The target was the Activator of Hsp90 ATPase homologue 1/2-like C-terminal domain-containing protein from Actinomycetes.

Target sequence: MTAEQNRNRHLSAVPRDESESNPLDDAVMAEVTVRCPAPETFALFLDALADWWPLKDYSMAPGEVVDVEVDRRPGGAITEIRRDGSRARWGTLLTWEPPHRFAMDWHVTPGLEQTVITVTFKAVSPQVTKVSLVHSGWQGIDPARLGMQLGYTQGWTAILRCFTRSLESED

Starting nanobody, numbered sequentially along the chain: QVQLQESGGGLVQAGGSLRLSCAASGSTLSFDYYTWYRQAPGKQREWVATMTSSGTTIYASSVEGRFTLSRDNAKNTVYLQMNSLKPEDTAVYYCNLGNFMSEYWGQGTQVTVSS

Computed backbone of the complex, before any changes:
Amino acid sequence: MTAEQNRNRHLSAVPRDESESNPLDDAVMAEVTVRCPAPETFALFLDALADWWPLKDYSMAPGEVVDVEVDRRPGGAITEIRRDGSRARWGTLLTWEPPHRFAMDWHVTPGLEQTVITVTFKAVSPQVTKVSLVHSGWQGIDPARLGMQLGYTQGWTAILRCFTRSLESED
Amino acid sequence: QVQLQESGGGLVQAGGSLRLSCAASGSTLSFDYYTWYRQAPGKQREWVATMTSSGTTIYASSVEGRFTLSRDNAKNTVYLQMNSLKPEDTAVYYCNLGNFMSEYWGQGTQVTVSS
């Protein structure tokens, strides 16, 4: 791709290659399918959050987080709890619609506070659920932050893969 | 604690090349992205290039075709090879590594391109 072919593009706009890395105008998306009924999938996603989420590396205080609390209501916080008793908020629930979906804002990365994460649990069959995560609201984010969108695509994919693995090891 | 150290900056003539390095040290970490930013005096910080853990790269249009990201996982180091440098590339270059929940910044390394 020459510089002339790219001159009409935002810094966030890059020709698609084989990667998931399309600088989205508004959203990052990740999706997994699990062999678990939708109501149970919803419940496990949140009830076991501290167990399946890779807190050692994926947290605001890597290596120090021992638990995550979810206050299950609109306005409720999702909060990491550290070994020393200190706490940090990941975000606040905006939508709470069990067993189908929830949404939260995102306070982990400074500057993304207007963005929204929506997680949806759709039955593909009685024993199979599609879990879809959409992180939206990237329009209006400082252009200097748009290069990190690729990191979020990789990060959300990695997180949902951890959830899938936690269900596969039930046996 | 994770610490990032940039190196490889300096003074170079237009048309020349430099290779920047960003070495991570400290606790074991899982990095999802490896990014370079730059900031010229009096200007806003500008995104330059990002590599994901899977090796996918994306470049700002102003540097595409001239700059190349690479990394060495054994050394926890990311590189920015900068070729065909222009005076407009003069800036402090910062590396930014992390995952989407925790990120780390280097102190910056100066690149000056003389005409």

All structures and changes in binding described here were predicted, not measured.

The first round made two replacements in the nanobody: Thr56→Asn in CDR2 and Ser102→Asn in CDR3. Thr56 had no consistent contact with the target, while Ser102 rested against its Pro62. The variant was predicted to be about as good a binder as the starting design, which was kept. Asn56 also stayed clear, whereas Asn102 kept the proline contact and hydrogen-bonded to the target's backbone at Asp57 and Ser59. These bonds may only have repaid the cost of displacing water.

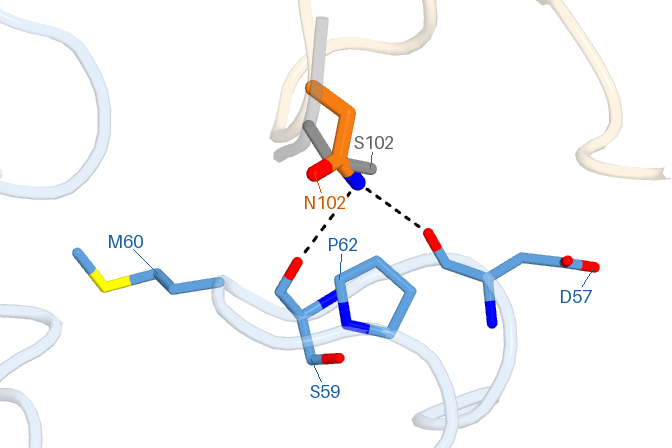
Ser102→Asn near the target's Asp57, Ser59 and Pro62, with the old side chain gray, the new one orange and target residues blue. The close-ups each come from a single predicted structure, whose polar contacts are dashed; the discussion ignores those that don't recur across predictions.

Round 2 tried Thr50→Phe in CDR2, where the threonine lay against the target's helical Leu150. The binder ended up binding worse in the prediction. The phenylalanine touched both Leu150 and Gly147, so the added contact did not explain the loss.

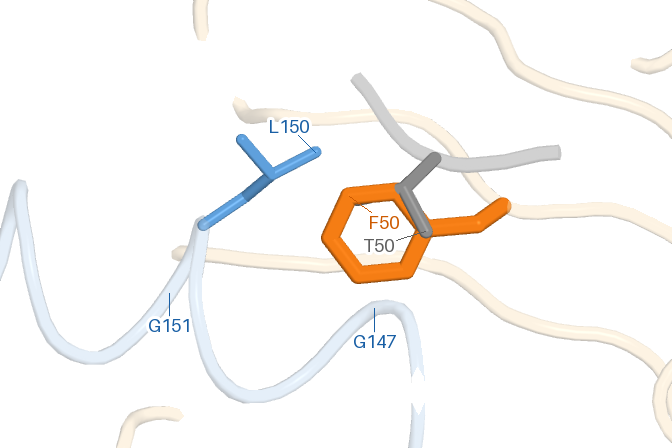
Thr50→Phe beside the target's Gly147, Leu150 and Gly151.

Round 3 made Met101→Leu in CDR3. The methionine sat in a largely hydrophobic pocket formed by the target's Trp53, Tyr58, Ser59, Trp90, Trp106 and Val108. Built from the starting design, this variant was the weaker predicted binder. Leucine kept the other contacts but missed Trp90, suggesting that in this pose the branched side chain could not reach as far as methionine.

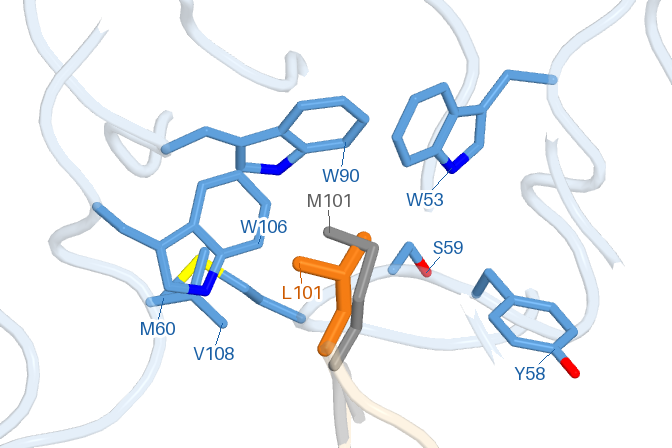
Met101→Leu among the target's Trp53, Tyr58, Trp90, Trp106 and Val108.

In round 4, Thr28→Val changed a CDR1 residue that only grazed the target's Asp57. The modelled variant was about as good a binder as the starting design and was not kept. Valine merely brushed the target's Lys56, Asp57 and Pro62, and the nanobody's Tyr37 lost its packing on Ala144. Position 28 seemed too peripheral for this swap to matter.

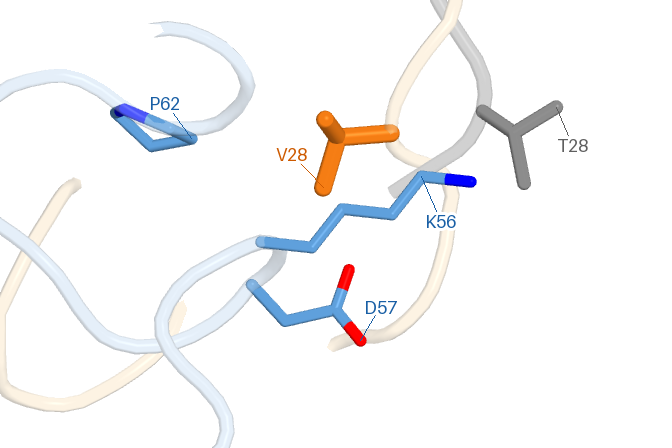
Thr28→Val near the target's Lys56, Asp57 and Pro62.

Round 5 combined Tyr33→Phe in CDR1 with Phe100→Tyr in CDR3. Tyr33 lay on the target's Gly151. Phe100 nestled among the target's Tyr58, Trp106, Tyr152, Gly155, Trp156 and Ile159, with its backbone hydrogen-bonded to Thr109 and Tyr152. The binder was predicted to bind far worse, and it could no longer be placed reliably on the target. An extra hydroxyl might have crowded the site around position 100, but the loss could not be assigned to either replacement.

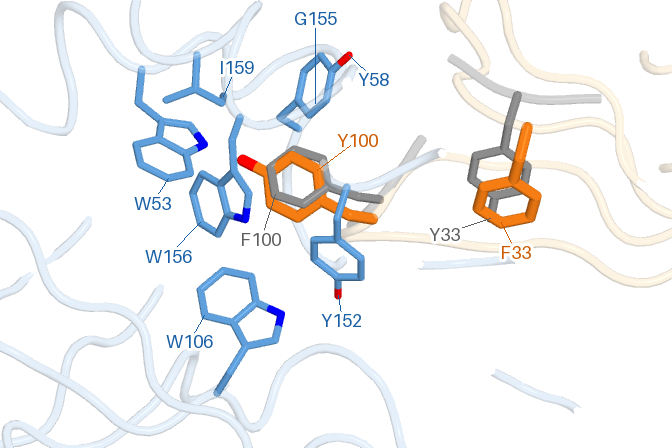
Phe100→Tyr and Tyr33→Phe, shown with the target's Tyr58, Trp106, Tyr152 and Trp156.

Round 6 tested Phe100→Lys alone, replacing the ring in that same aromatic site. This variant of the starting design was computed to be the weaker binder. The pose shifted, and lysine retained much of the packing and hydrogen-bonded to the target's Gly155 backbone, but lost Trp106 and Thr109. Burying a positive charge without an acidic partner probably cost more than the new bond returned.

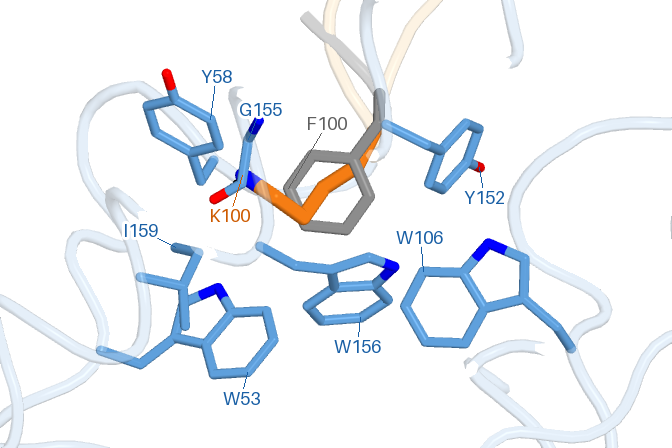
Phe100→Lys among the target's Tyr58, Tyr152, Gly155, Trp156 and Ile159.

Round 7 paired Leu29→Val in CDR1 with Tyr59→Arg in CDR2, neither old residue having a lasting contact with the target. The variant was predicted to match the starting design, which stayed in place. Val29 reached the target's Pro62, and the backbone of the nanobody's Ser30 bonded to Asp57, while Arg59 remained unengaged. The nanobody's Tyr33 and Thr52 lost their packing on Gly151 and Gln154, so gains and losses may have cancelled.

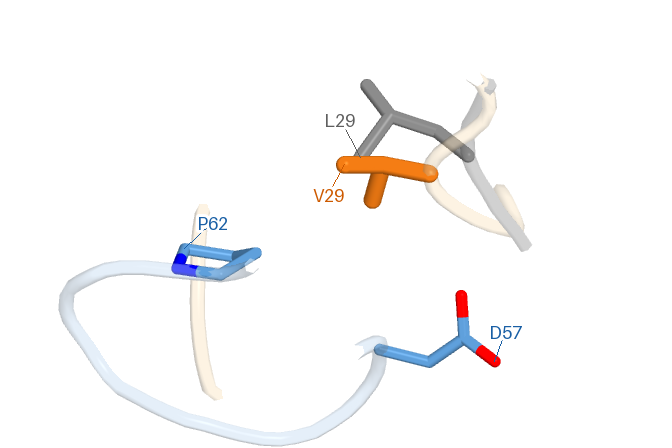
Leu29→Val near the target's Asp57 and Pro62.

Round 8 joined Ser54→Asp in CDR2 to Met101→Leu. Ser54 only skimmed the target's Gln154, and Met101 filled the hydrophobic pocket. The binder ended up with better predicted binding and became the best design so far. In a shifted pose, Asp54 packed on Gln154, while Leu101 left the pocket for the target's Met60 and Pro62. The nanobody's Tyr33 moved onto Gly147 and Met148, its Tyr37 bonded to the Leu146 backbone, and its Asp32 let go of Tyr58. Since Leu101 alone had been unfavorable, Asp54 made the difference in this pairing, perhaps by favoring the new pose.

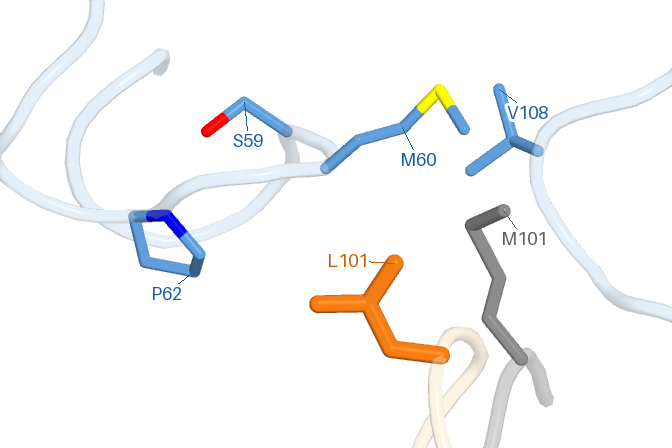
Met101→Leu near the target's Ser59, Met60, Pro62 and Val108, with the old binder laid onto the new pose.

Round 9 added Thr35→Leu in CDR1 and Ser53→Ala in CDR2. Thr35 lightly touched the target's Gly147, and Ser53 hydrogen-bonded to its Gln154. Built from the best design so far, the variant was the weaker binder in the model. The pose moved, Leu35 found no stable partner, and Ala53, lacking a hydroxyl, only grazed Gln154. The nanobody's Asp32 regained Tyr58, but contacts from its Tyr33, Tyr37 and Thr50 were lost. Either replacement could have been responsible.

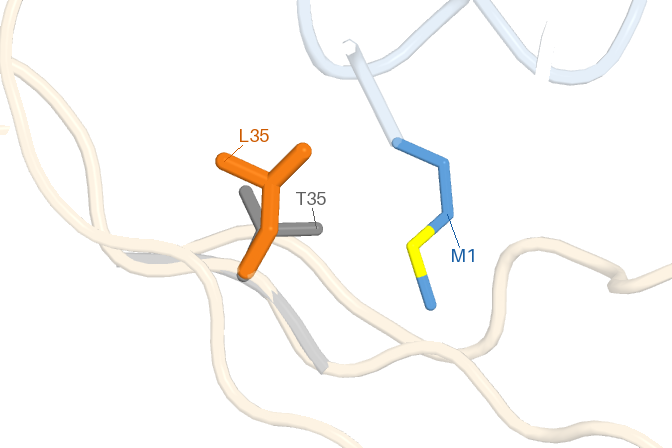
Thr35→Leu with the target's Met1, the old binder laid onto the new pose.

Round 10 made Phe100→Asn. In the round 8 design, the ring lay against the target's Tyr58, Ser59, Val108 and Tyr152, and its backbone bonded to Thr109. The variant was predicted to be a far better binder and became the best design so far. The pose shifted again, and Asn100 packed on the target's Tyr152, Gly155 and Trp156. Its backbone bonded to Trp106 and Tyr152, and its side chain to the Tyr152 backbone. The nanobody's Asp32 also recovered its bond to Tyr58. A compact, neutral amide could plausibly satisfy the polar groups here without the bulk of a ring or the charge of lysine.

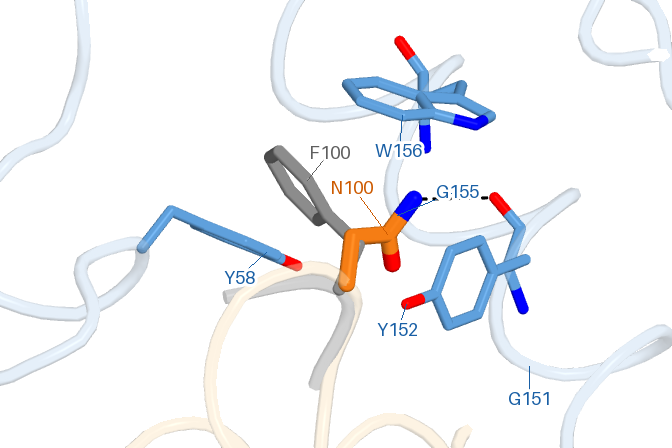
Phe100→Asn among the target's Tyr58, Tyr152, Gly155 and Trp156, with the old binder laid onto the new pose.

Round 11 tried Asp32→Ser in CDR1 with Ser102→Thr. Asp32 hydrogen-bonded to the target's Tyr58 and packed on it and Gly151, while Ser102 had faint contact with Asp57, Ser59 and Pro62. Predicted binding ended up worse than for the best design so far. Thr102 rested on Pro62, but Ser32 kept only Gly151, and as the pose shifted, the nanobody's Thr52 and Asp54 lost their bonds to Gln154. Serine may have been too short to reach Tyr58, although its effect was not isolated.

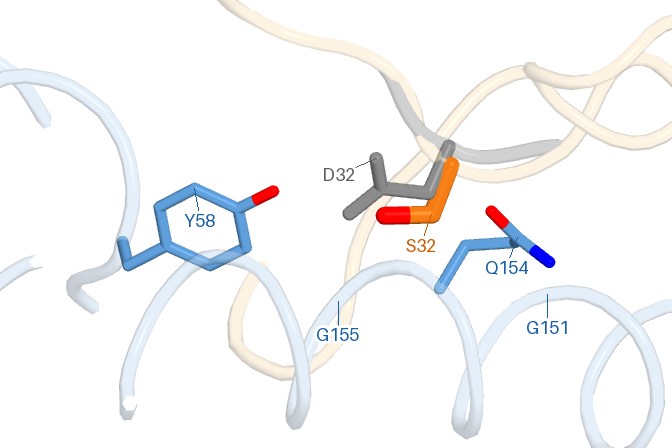
Asp32→Ser near the target's Tyr58, Gly151 and Gln154.

Round 12 made Ser102→Asp and Glu103→Asp in CDR3. Ser102 sat loosely by the target's Asp57, Ser59 and Pro62, and Glu103 formed a salt bridge with its Arg145. Built from the round 10 design, this was by far the weaker predicted binder. The pose changed, Asp102 packed on Pro62, and Asp103 lost the salt bridge, only brushing the target's Thr109 and Met148. Being one carbon shorter probably kept it from reaching the arginine, though the new charge at position 102 may also have contributed.

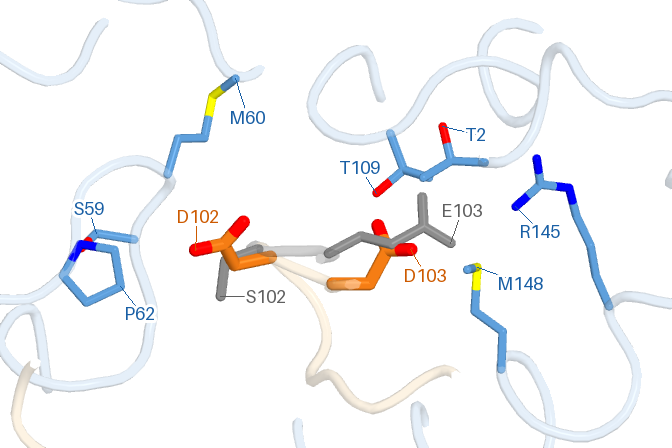
Glu103→Asp and Ser102→Asp, shown with the target's Pro62, Thr109, Arg145 and Met148.

Round 13 combined Thr50→Phe with Ile58→Arg in CDR2. By then Thr50 lay on the target's Gly147, and Ile58 on its Leu146. The variant was modelled as a better binder and became the best design so far. Phe50 spread across the target's Leu146, Gly147 and Leu150, Arg58 only skirted the two leucines, and the nanobody's Tyr37 gained a hydrogen bond to Arg145. A flat ring can cover a glycine and its flanking leucines well, but Phe50 had been unfavorable in round 2. Its value therefore seemed to depend on the altered pose or on Arg58, whose contribution was not separated.

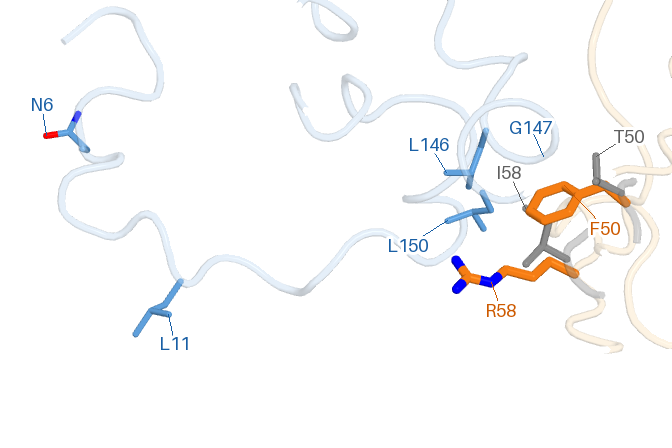
Thr50→Phe and Ile58→Arg beside the target's Leu146, Gly147 and Leu150.

Round 14 tested Asp32→Asn with Asn96→Tyr in CDR3. Asp32 still bonded to the target's Tyr58 and packed on it and Gly151, while Asn96 made slight contact with Arg145. The binder was computed to bind worse than the best design so far. Asn32 kept the hydrogen bond but not the packing on Tyr58, and Tyr96 met the target's Met148. The pose shifted, and the nanobody's Tyr37 lost its hold on Ala144 and Arg145. The new ring may have displaced that framework contact, or the lost charge at position 32 may have mattered.

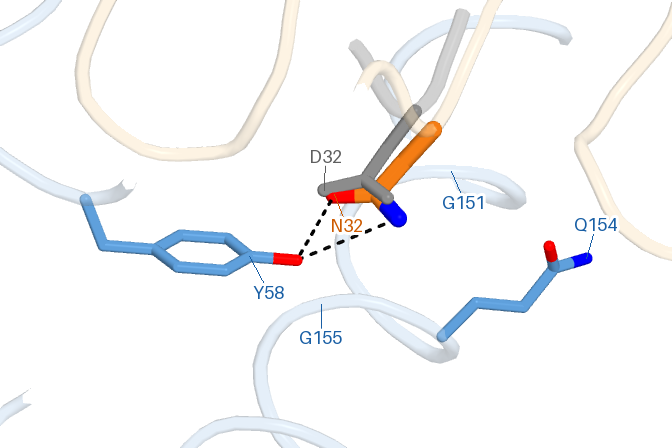
Asp32→Asn near the target's Tyr58, Gly151 and Gln154.

Round 15 made Ser30→His in CDR1 and Arg58→Met. Ser30 grazed the target's Asp57, and Arg58 its Leu146 and Leu150. Built from the best design so far, the variant was predicted to be neither stronger nor weaker, and it was not kept. His30 packed on the target's Asp57 and Tyr58 and hydrogen-bonded to the latter, while Met58 settled on Leu146. The nanobody's Tyr37 lost its bond to Arg145, which may have offset these gains.

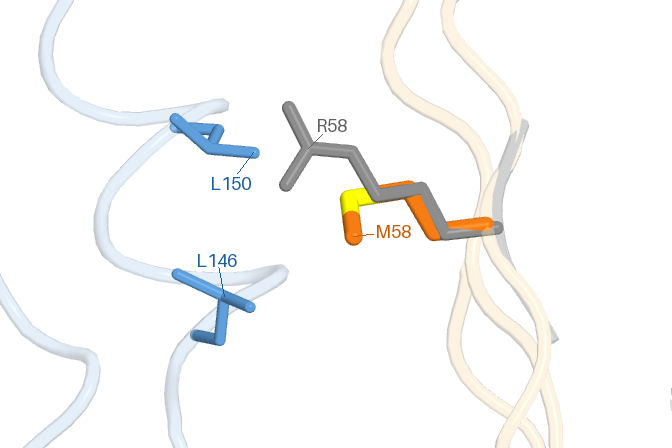
Arg58→Met beside the target's Leu146 and Leu150.

The best design overall came from round 13 and carried Thr50→Phe, Ser54→Asp, Ile58→Arg, Phe100→Asn and Met101→Leu. It was predicted to bind far better than the start, with a confidently modelled interface.

Final nanobody sequence: QVQLQESGGGLVQAGGSLRLSCAASGSTLSFDYYTWYRQAPGKQREWVAFMTSDGTTRYASSVEGRFTLSRDNAKNTVYLQMNSLKPEDTAVYYCNLGNNLSEYWGQGTQVTVSS

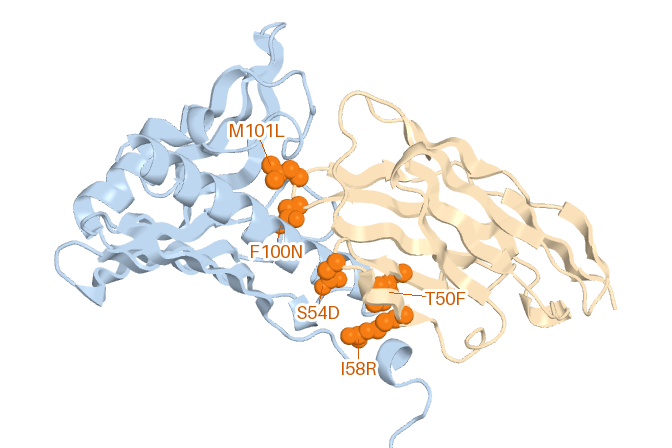
The whole final complex, with the target pale blue, the binder pale orange and side chains that differ from the start as orange spheres.

The predictions favored a binder anchored by CDR3. That meant a small, neutral hydrogen-bonding residue at position 100 against the target's Tyr152, Gly155 and Trp156, and a hydrophobic one at 101, where leucine ultimately occupied the pocket lined by the target's Trp53, Trp90 and Trp106. The nanobody's Asn99 bonded to the target's Asp57 backbone, and its Glu103 supplied an acid long enough to reach Arg145.

Along the target's helix from Leu146 to Gln154, the favored design laid aromatic side chains from positions 33 and 50, and offered Asp54 as a polar partner for Gln154. Its Asp32 held the target's Tyr58, while framework Tyr37 and Trp47 covered Ala144. The nanobody's Glu46 remained near the target's like-charged Glu20, a possible repulsion that went untested.

The predictions argued against lysine at position 100 and, with less certainty because the replacements came in pairs, against tyrosine at 96 or 100, a shorter acid at 103, or giving up Asp32. Extra contacts at the rim brought no clear predicted gain, and replacements at 50 and 101 were favored only in the company of other changes.